Side chain by side chain: a minibinder for a DUF952 domain protein

A phenylalanine on one of the target's helices sat at the centre of this binding site, with a leucine beside it and histidines and aspartates nearby. The target was a DUF952 domain protein from the Sordariomycetes fungi, and the binder was a helical miniprotein of 63 residues.

Target sequence: MPAPKAIPKYVYKIVDSEPASPLPDAYPLSDLDKHDGFVHLSTSWQVPITADLFFTGHTTLHLIKIRLAPLESQVKWDDPPNDNDGCPHLYGNFGAADVESVERFERSGGEGQSRKSWKEVFASSGWLE

Starting binder: PIFTEEEVEEIFKEMYANGFDNFLKIFKKFTEEELEDLAEVAFEYYPLLGFHIQRYINKNFRQ

Predicted complex (target, then binder):
Amino acid sequence: MPAPKAIPKYVYKIVDSEPASPLPDAYPLSDLDKHDGFVHLSTSWQVPITADLFFTGHTTLHLIKIRLAPLESQVKWDDPPNDNDGCPHLYGNFGAADVESVERFERSGGEGQSRKSWKEVFASSGWLE
Amino acid sequence: PIFTEEEVEEIFKEMYANGFDNFLKIFKKFTEEELEDLAEVAFEYYPLLGFHIQRYINKNFRQ
């Protein structure tokens, strides 16, 4: 699959539990990453799509912002969500040295309020770039 | 088709509600033929889910 026309500076790992602090030198592979043989990552524009499709029941997510350039040679762009760019699949691993920062995102399910979509939560984030 | 529309919807809802790490647990419940049927439907409505199912099929039942 061809890479995006404009290569993003960052890619993101979406996790449903708080990452270790401090982050390890080699981030633990999920069972799915182990099974598939690559780390599942997302671009900033793919994050809302992925979260709303696969994390519909969650009220808290953690995103790990990863610098792409050092890892780029190990990334294949595959599995496009639509007719656009492929999703970044890292054939290798990342760790603390590759991470720019980690951010927690919460959405209210409070009394008398409908739960926001993840798309709505992320729309106001300047941290996703 | 192995599953009704209602059955497929409930299966996908379970997959979506529990995040990526749950996919392997869910996929293991189904035969290759059932997963092929689910993937075909997923590609039409939820293409990214379709790719995840197809990858599981390829890794576990092919080559």

That phenylalanine was the target's Phe54. The starting binder surrounded it with residues from helices 1, 2 and 4 and the loop after helix 1, while helix 4 also reached the target's His35, Asp36 and Asp79. Each design below made one substitution in the current lead, the best binder up to that point. All structures and binding outcomes here were computed, not measured.

Design 1. Leu48Tyr put an aromatic ring in place of a helix 4 leucine that rested against the target's Phe54. With this substitution, binding was predicted to go down. The model could not place the variant reliably, though tyrosine may have been too bulky or polar for the spot. The starting binder remained the lead.

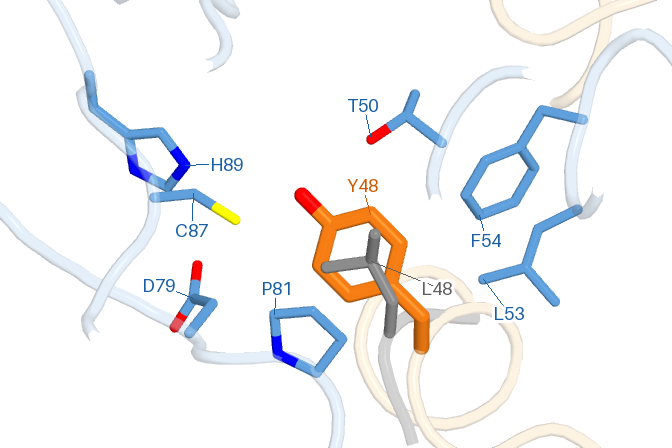
Leu48Tyr, with the old side chain in gray, the new one in orange, and target residues including Leu53, Phe54 and Pro81 in blue. Only one of the repeated predictions is pictured each time, with dashes for its possible hydrogen bonds; the discussion ignores those that don't recur across predictions.

Design 2. Arg55Glu reversed the charge of a helix 4 arginine that lay against the target's Asp36 and Phe38 and formed a salt bridge with its Asp79. The variant's affinity was estimated to be lower than the current lead's. No dependable complex emerged, but a carboxylate between those aspartates would probably be repelled.

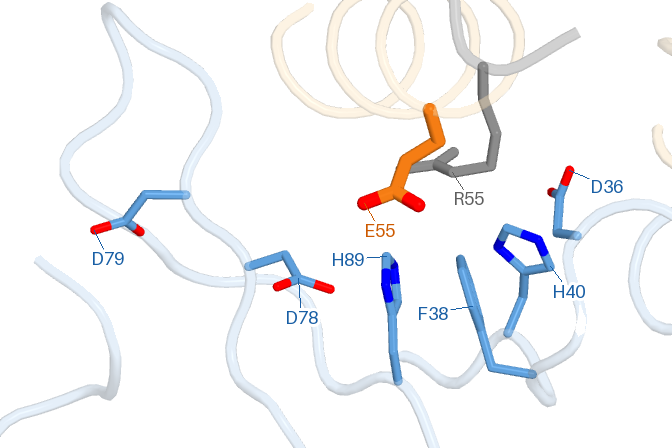
Arg55Glu near the target's Asp36, Phe38 and Asp79.

Design 3. Arg55Lys exchanged the same arginine, the partner of the target's Asp79, for another positive residue. In the computational screen, it was predicted to weaken binding. Its contacts were uncertain. Charge alone seemed insufficient, perhaps because lysine lacks arginine's reach and its flat guanidinium group, which can donate several hydrogen bonds.

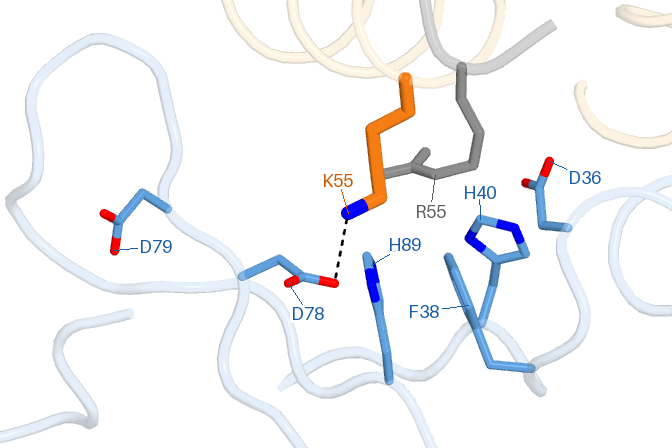
Arg55Lys beside the target's Asp36, Phe38 and Asp79.

Design 4. Lys59Tyr replaced a lysine farther along helix 4, which leaned on the target's His35 and Asp36. The model's verdict was a probable loss in affinity. It offered no trustworthy binding geometry, though removing a positive charge beside an aspartate was a plausible cost.

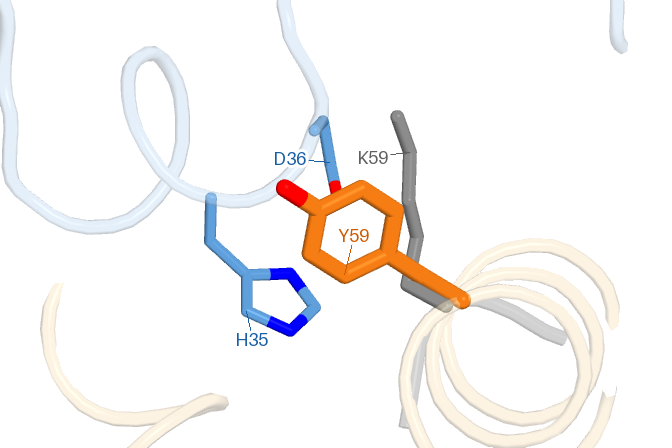
Lys59Tyr laid onto the earlier design's pose, with the target's His35 and Asp36.

Design 5. Phe23Leu trimmed a helix 2 residue that touched the target's Phe54. Introducing it increased the predicted affinity, and this design became the current lead. Leucine kept that contact, and a backbone hydrogen bond appeared between the binder's Ala17 and the target's Gly57. The smaller hydrophobic side chain may have let the neighbouring backbone settle closer to the target.

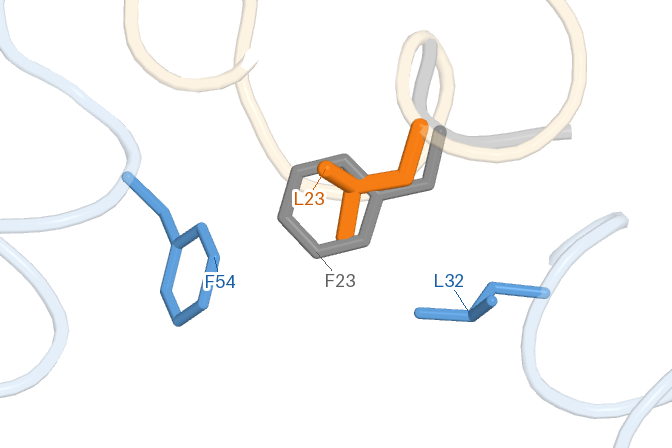
Phe23Leu with the target's Leu32 and Phe54.

Design 6. Phe20Ile changed the binder loop residue nestled among the target's Leu32, Thr50, Phe54 and Phe55. The modelled interaction was severely undermined. The variant had no convincing placement, and the shorter, branched isoleucine probably could not fill the space occupied by a flat ring.

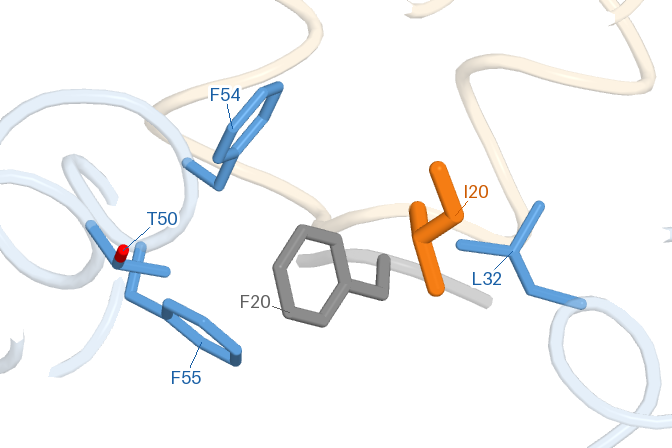
Phe20Ile overlaid on the earlier design's pose, among the target's Leu32, Thr50, Phe54 and Phe55.

Design 7. Phe51Glu put an acid on helix 4 where a ring had covered the target's Asp79 and Pro80. Once it was applied, binding was expected to fall. The glutamate found no lasting partner on the target. It likely gave up nonpolar contact with the proline while bringing like charges together.

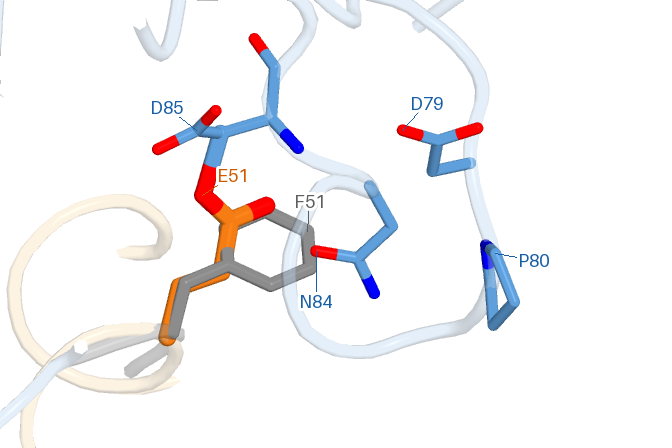
Phe51Glu near the target's Asp79 and Pro80.

Design 8. Arg55Lys was made again, now in the lead carrying Leu23, where the arginine still met the target's Asp36, Phe38 and Asp79. Its affinity was estimated to be far below the current lead's. The bound arrangement was again unresolved, and the result supported the idea that arginine's shape mattered along with its charge.

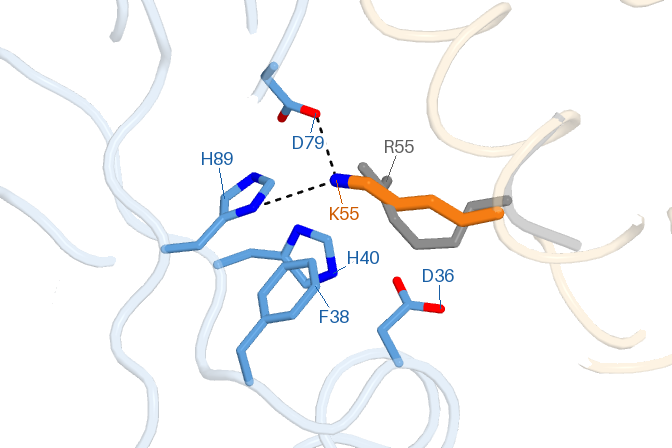
Arg55Lys with the target's Asp36, Phe38, His40 and Asp79.

Design 9. Lys59Tyr was also repeated in this background, where the lysine touched the target's His35 and Asp36 and hydrogen-bonded to the Asp36 backbone. The screen predicted much weaker binding. No new contacts could be assigned, but a rigid ring probably could not reproduce the flexible lysine's hydrogen bond.

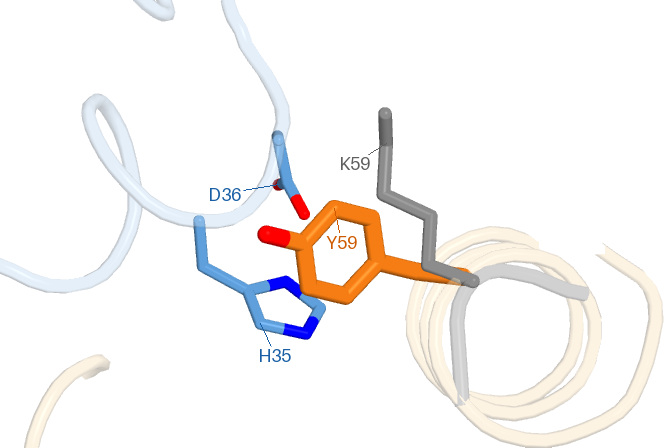
Lys59Tyr superimposed on the earlier design's pose, beside the target's His35 and Asp36.

Design 10. Tyr56Glu replaced a helix 4 tyrosine that lay against the target's His35. The calculation pointed to a large loss in affinity. With no reliable structure, the likely explanation was that glutamate removed an aromatic surface from the histidine and added negative charge near the target's Asp36.

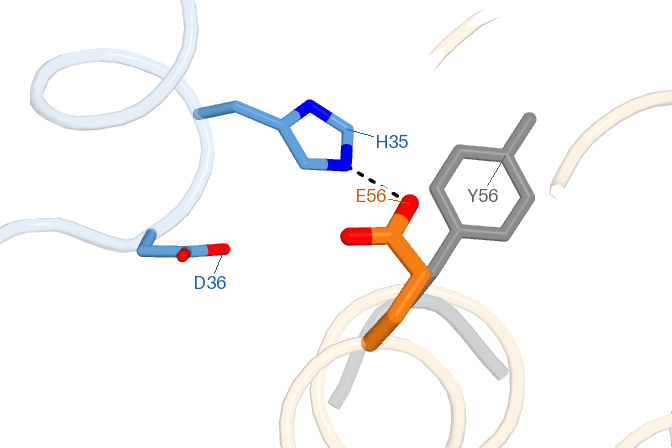
Tyr56Glu next to the target's His35 and Asp36.

Design 11. His52Ile swapped a helix 4 histidine in contact with the target's Phe54 for a branched hydrocarbon. The swap sharply decreased the computed affinity. The model did not settle on a binding mode. Greater hydrophobicity was apparently no replacement for histidine's flat shape or polar nitrogens.

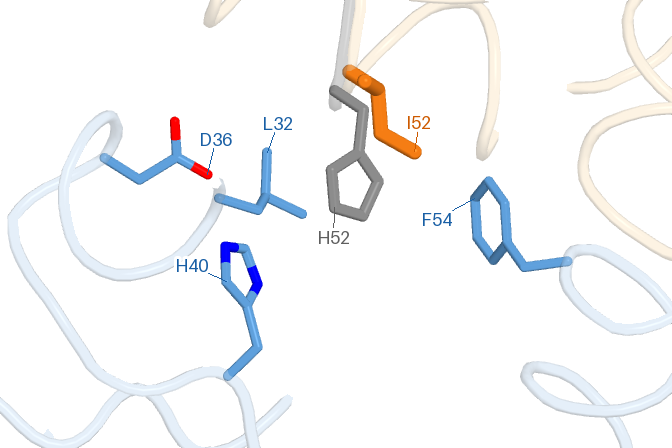
His52Ile laid onto the earlier design's pose, with the target's Leu32, Asp36, His40 and Phe54.

Design 12. Leu48Lys placed a charge where the lead's leucine touched the target's Leu53 and Phe54. As a result, the predicted interaction was badly undermined. The lysine's position was uncertain, but burying a charge against nonpolar residues is usually costly. Together with the tyrosine variant, this suggested a need for a compact hydrophobic side chain.

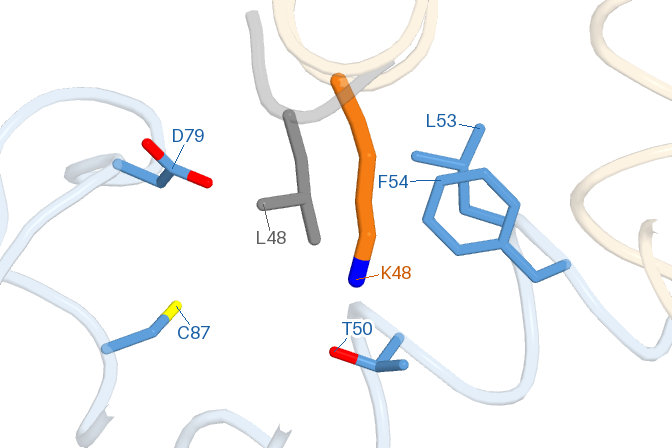
Leu48Lys overlaid on the earlier design's pose, near the target's Thr50, Leu53 and Phe54.

Design 13. Leu24Met lengthened a helix 2 side chain that sat against the target's Asp31, Leu32 and His35. With methionine there, binding was predicted to drop steeply. There were no reliable contacts to explain so large an effect from so mild a change, although leucine's branched shape may have fitted particularly well.

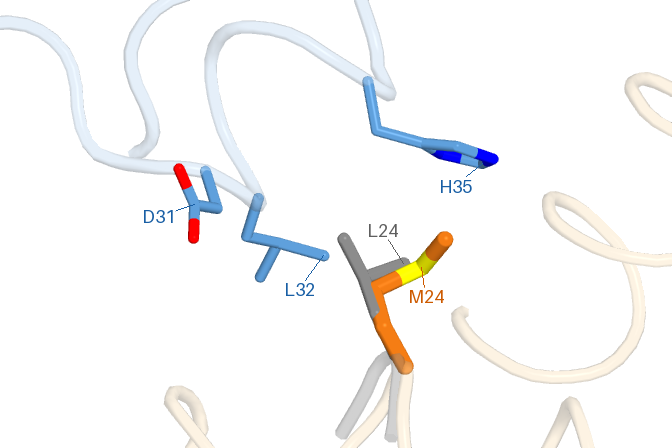
Leu24Met superimposed on the earlier design's pose, with the target's Asp31, Leu32 and His35.

Design 14. Phe20Tyr added a hydroxyl to the binder ring held among the target's Leu32, Thr50, Phe54 and Phe55. The estimated affinity was much lower than the current lead's. The complex could not be modelled with confidence. Since isoleucine had also fared badly, this pocket seemed to suit a flat ring without a polar tip.

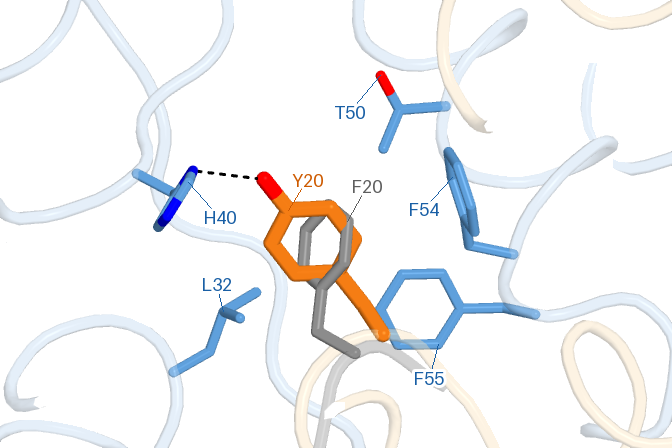
Phe20Tyr among the target's Leu32, His40, Thr50, Phe54 and Phe55.

Design 15. Asn18Ser shortened a residue at the end of helix 1 that only grazed the target's Asp16, Phe54 and His58. The screen predicted stronger binding, and Ser18 joined Leu23 in the current lead. The serine merely brushed the target's Phe54. Elsewhere, the binder's Leu48 gained contact with the target's Pro81, while its Ala17 lost the backbone hydrogen bond to the target's Gly57. The binder may have shifted a little, but the contacts did not clearly explain the gain.

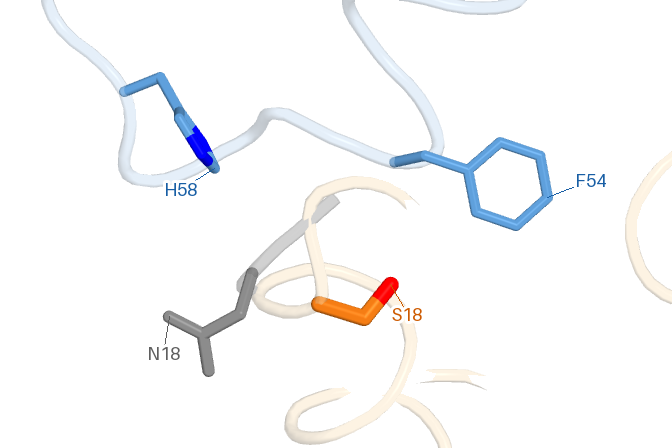
Asn18Ser with the target's Phe54 and His58.

Design 16. Tyr16Arg replaced a helix 1 tyrosine that rested on the target's Leu53 and Thr56 and hydrogen-bonded to that threonine through its own backbone. The model indicated a probable gain in affinity, and the substitution was carried into the current lead. Arginine kept those contacts, added hydrogen bonds to the backbone of the target's Asp52 and Leu53, and gained a backbone-to-backbone bond with the target's Phe55. Carbonyl oxygens left exposed at the end of a helix, as in this part of the target, probably made good partners for a positive hydrogen bond donor.

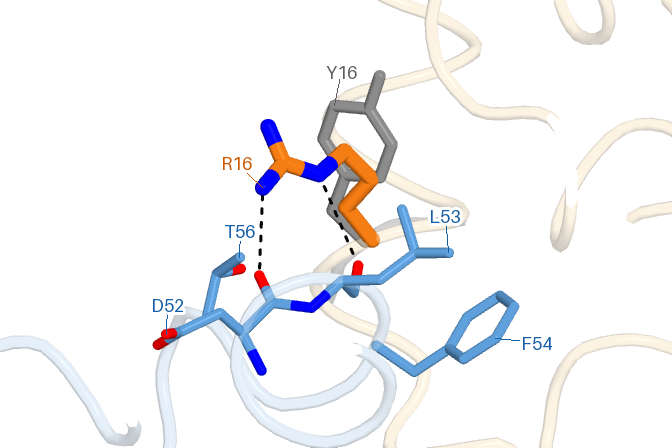
Tyr16Arg beside the target's Asp52, Leu53, Phe54 and Thr56.

Design 17. Ala17Gly removed the methyl group from a helix 1 residue in glancing contact with the target's Phe54, Thr56 and His58. This left the predicted affinity about the same, and the lead kept its alanine. Glycine made the same faint contacts, suggesting that the methyl contributed little.

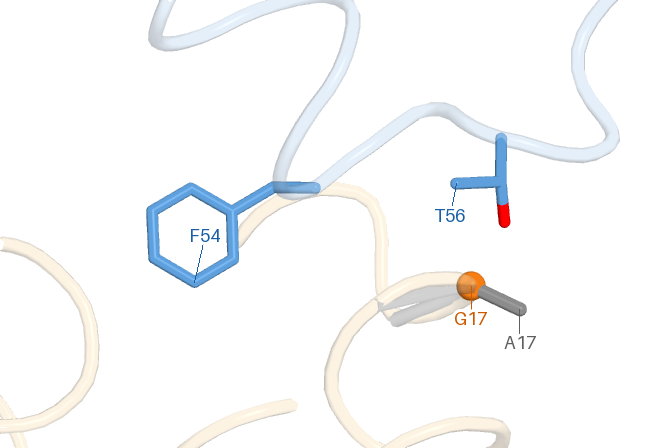
Ala17Gly near the target's Phe54 and Thr56.

Design 18. Arg16Glu reversed the charge of the binder residue that hydrogen-bonded to the target's Asp52, Leu53, Phe55 and Thr56. The modelled interaction was greatly weakened, and the lead kept its arginine. Glutamate lost those bonds and only skimmed the target's Leu53, Phe54, Thr56 and Gly57. A new contact between the binder's Leu48 and the target's Thr50 did not compensate. A carboxylate cannot donate hydrogen bonds to carbonyls, and the target's Asp52 probably repelled it.

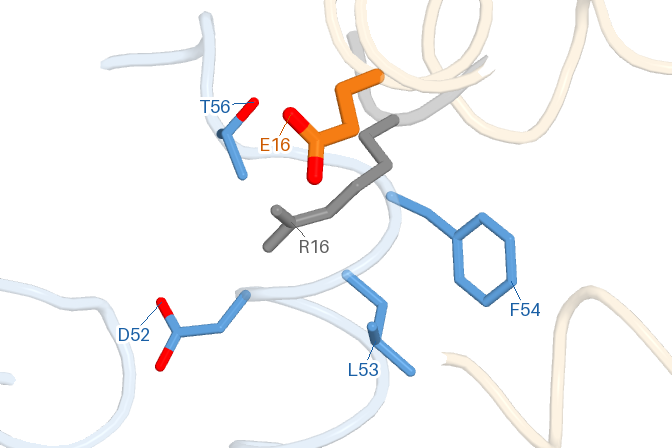
Arg16Glu with the target's Asp52, Leu53, Phe54 and Thr56.

The best design overall was design 16, carrying Tyr16Arg+Asn18Ser+Phe23Leu. It was predicted to bind far better than the starting binder, and its interface was modelled with confidence.

Final binder: PIFTEEEVEEIFKEMRASGFDNLLKIFKKFTEEELEDLAEVAFEYYPLLGFHIQRYINKNFRQ

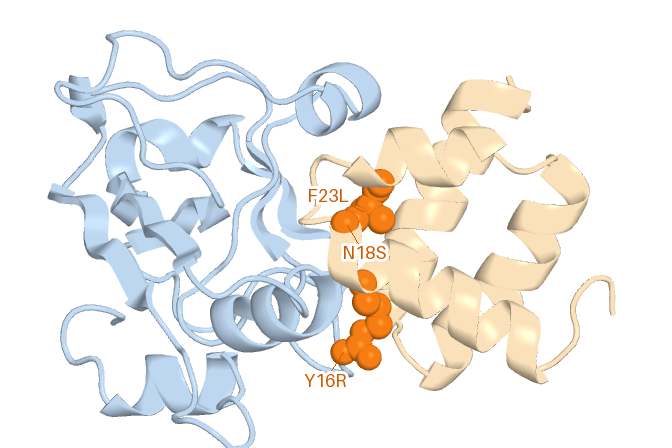
The whole final complex, with the target in pale blue, the binder in pale orange, and the binder's Arg16, Ser18 and Leu23 side chains as orange spheres.

What the predictions favored was a closely fitted, mostly nonpolar collar around the target's Phe54. On the binder, that meant phenylalanine at position 20, leucine at 23 and 48, and histidine at 52, with Leu24 against the neighbouring target helix. The binder's Leu49 and the backbone of its Gly19 also engaged Phe54, though neither was varied.

Around that collar, the predictions favored positive hydrogen bond donors on the binder: Arg16 for the target's backbone at Asp52 and Leu53, Arg55 for the target's Asp79, and Lys59 for its Asp36. They also preferred keeping rings at binder positions 51 and 56, against the target's Pro80 and His35 respectively. At the binder's edge, serine did better than asparagine at 18, and position 17 accepted alanine or glycine.

The clearest thing to avoid was negative charge facing this aspartate-rich site, since glutamate lowered predicted binding at binder positions 16, 51, 55 and 56. Tyrosine at 48 or 59, lysine at 48 and isoleucine at 20 or 52 were also disfavored. Even the conservative Arg55Lys, Leu24Met and Phe20Tyr were costly, suggesting that the modelled site called for a particular shape as well as a particular chemistry.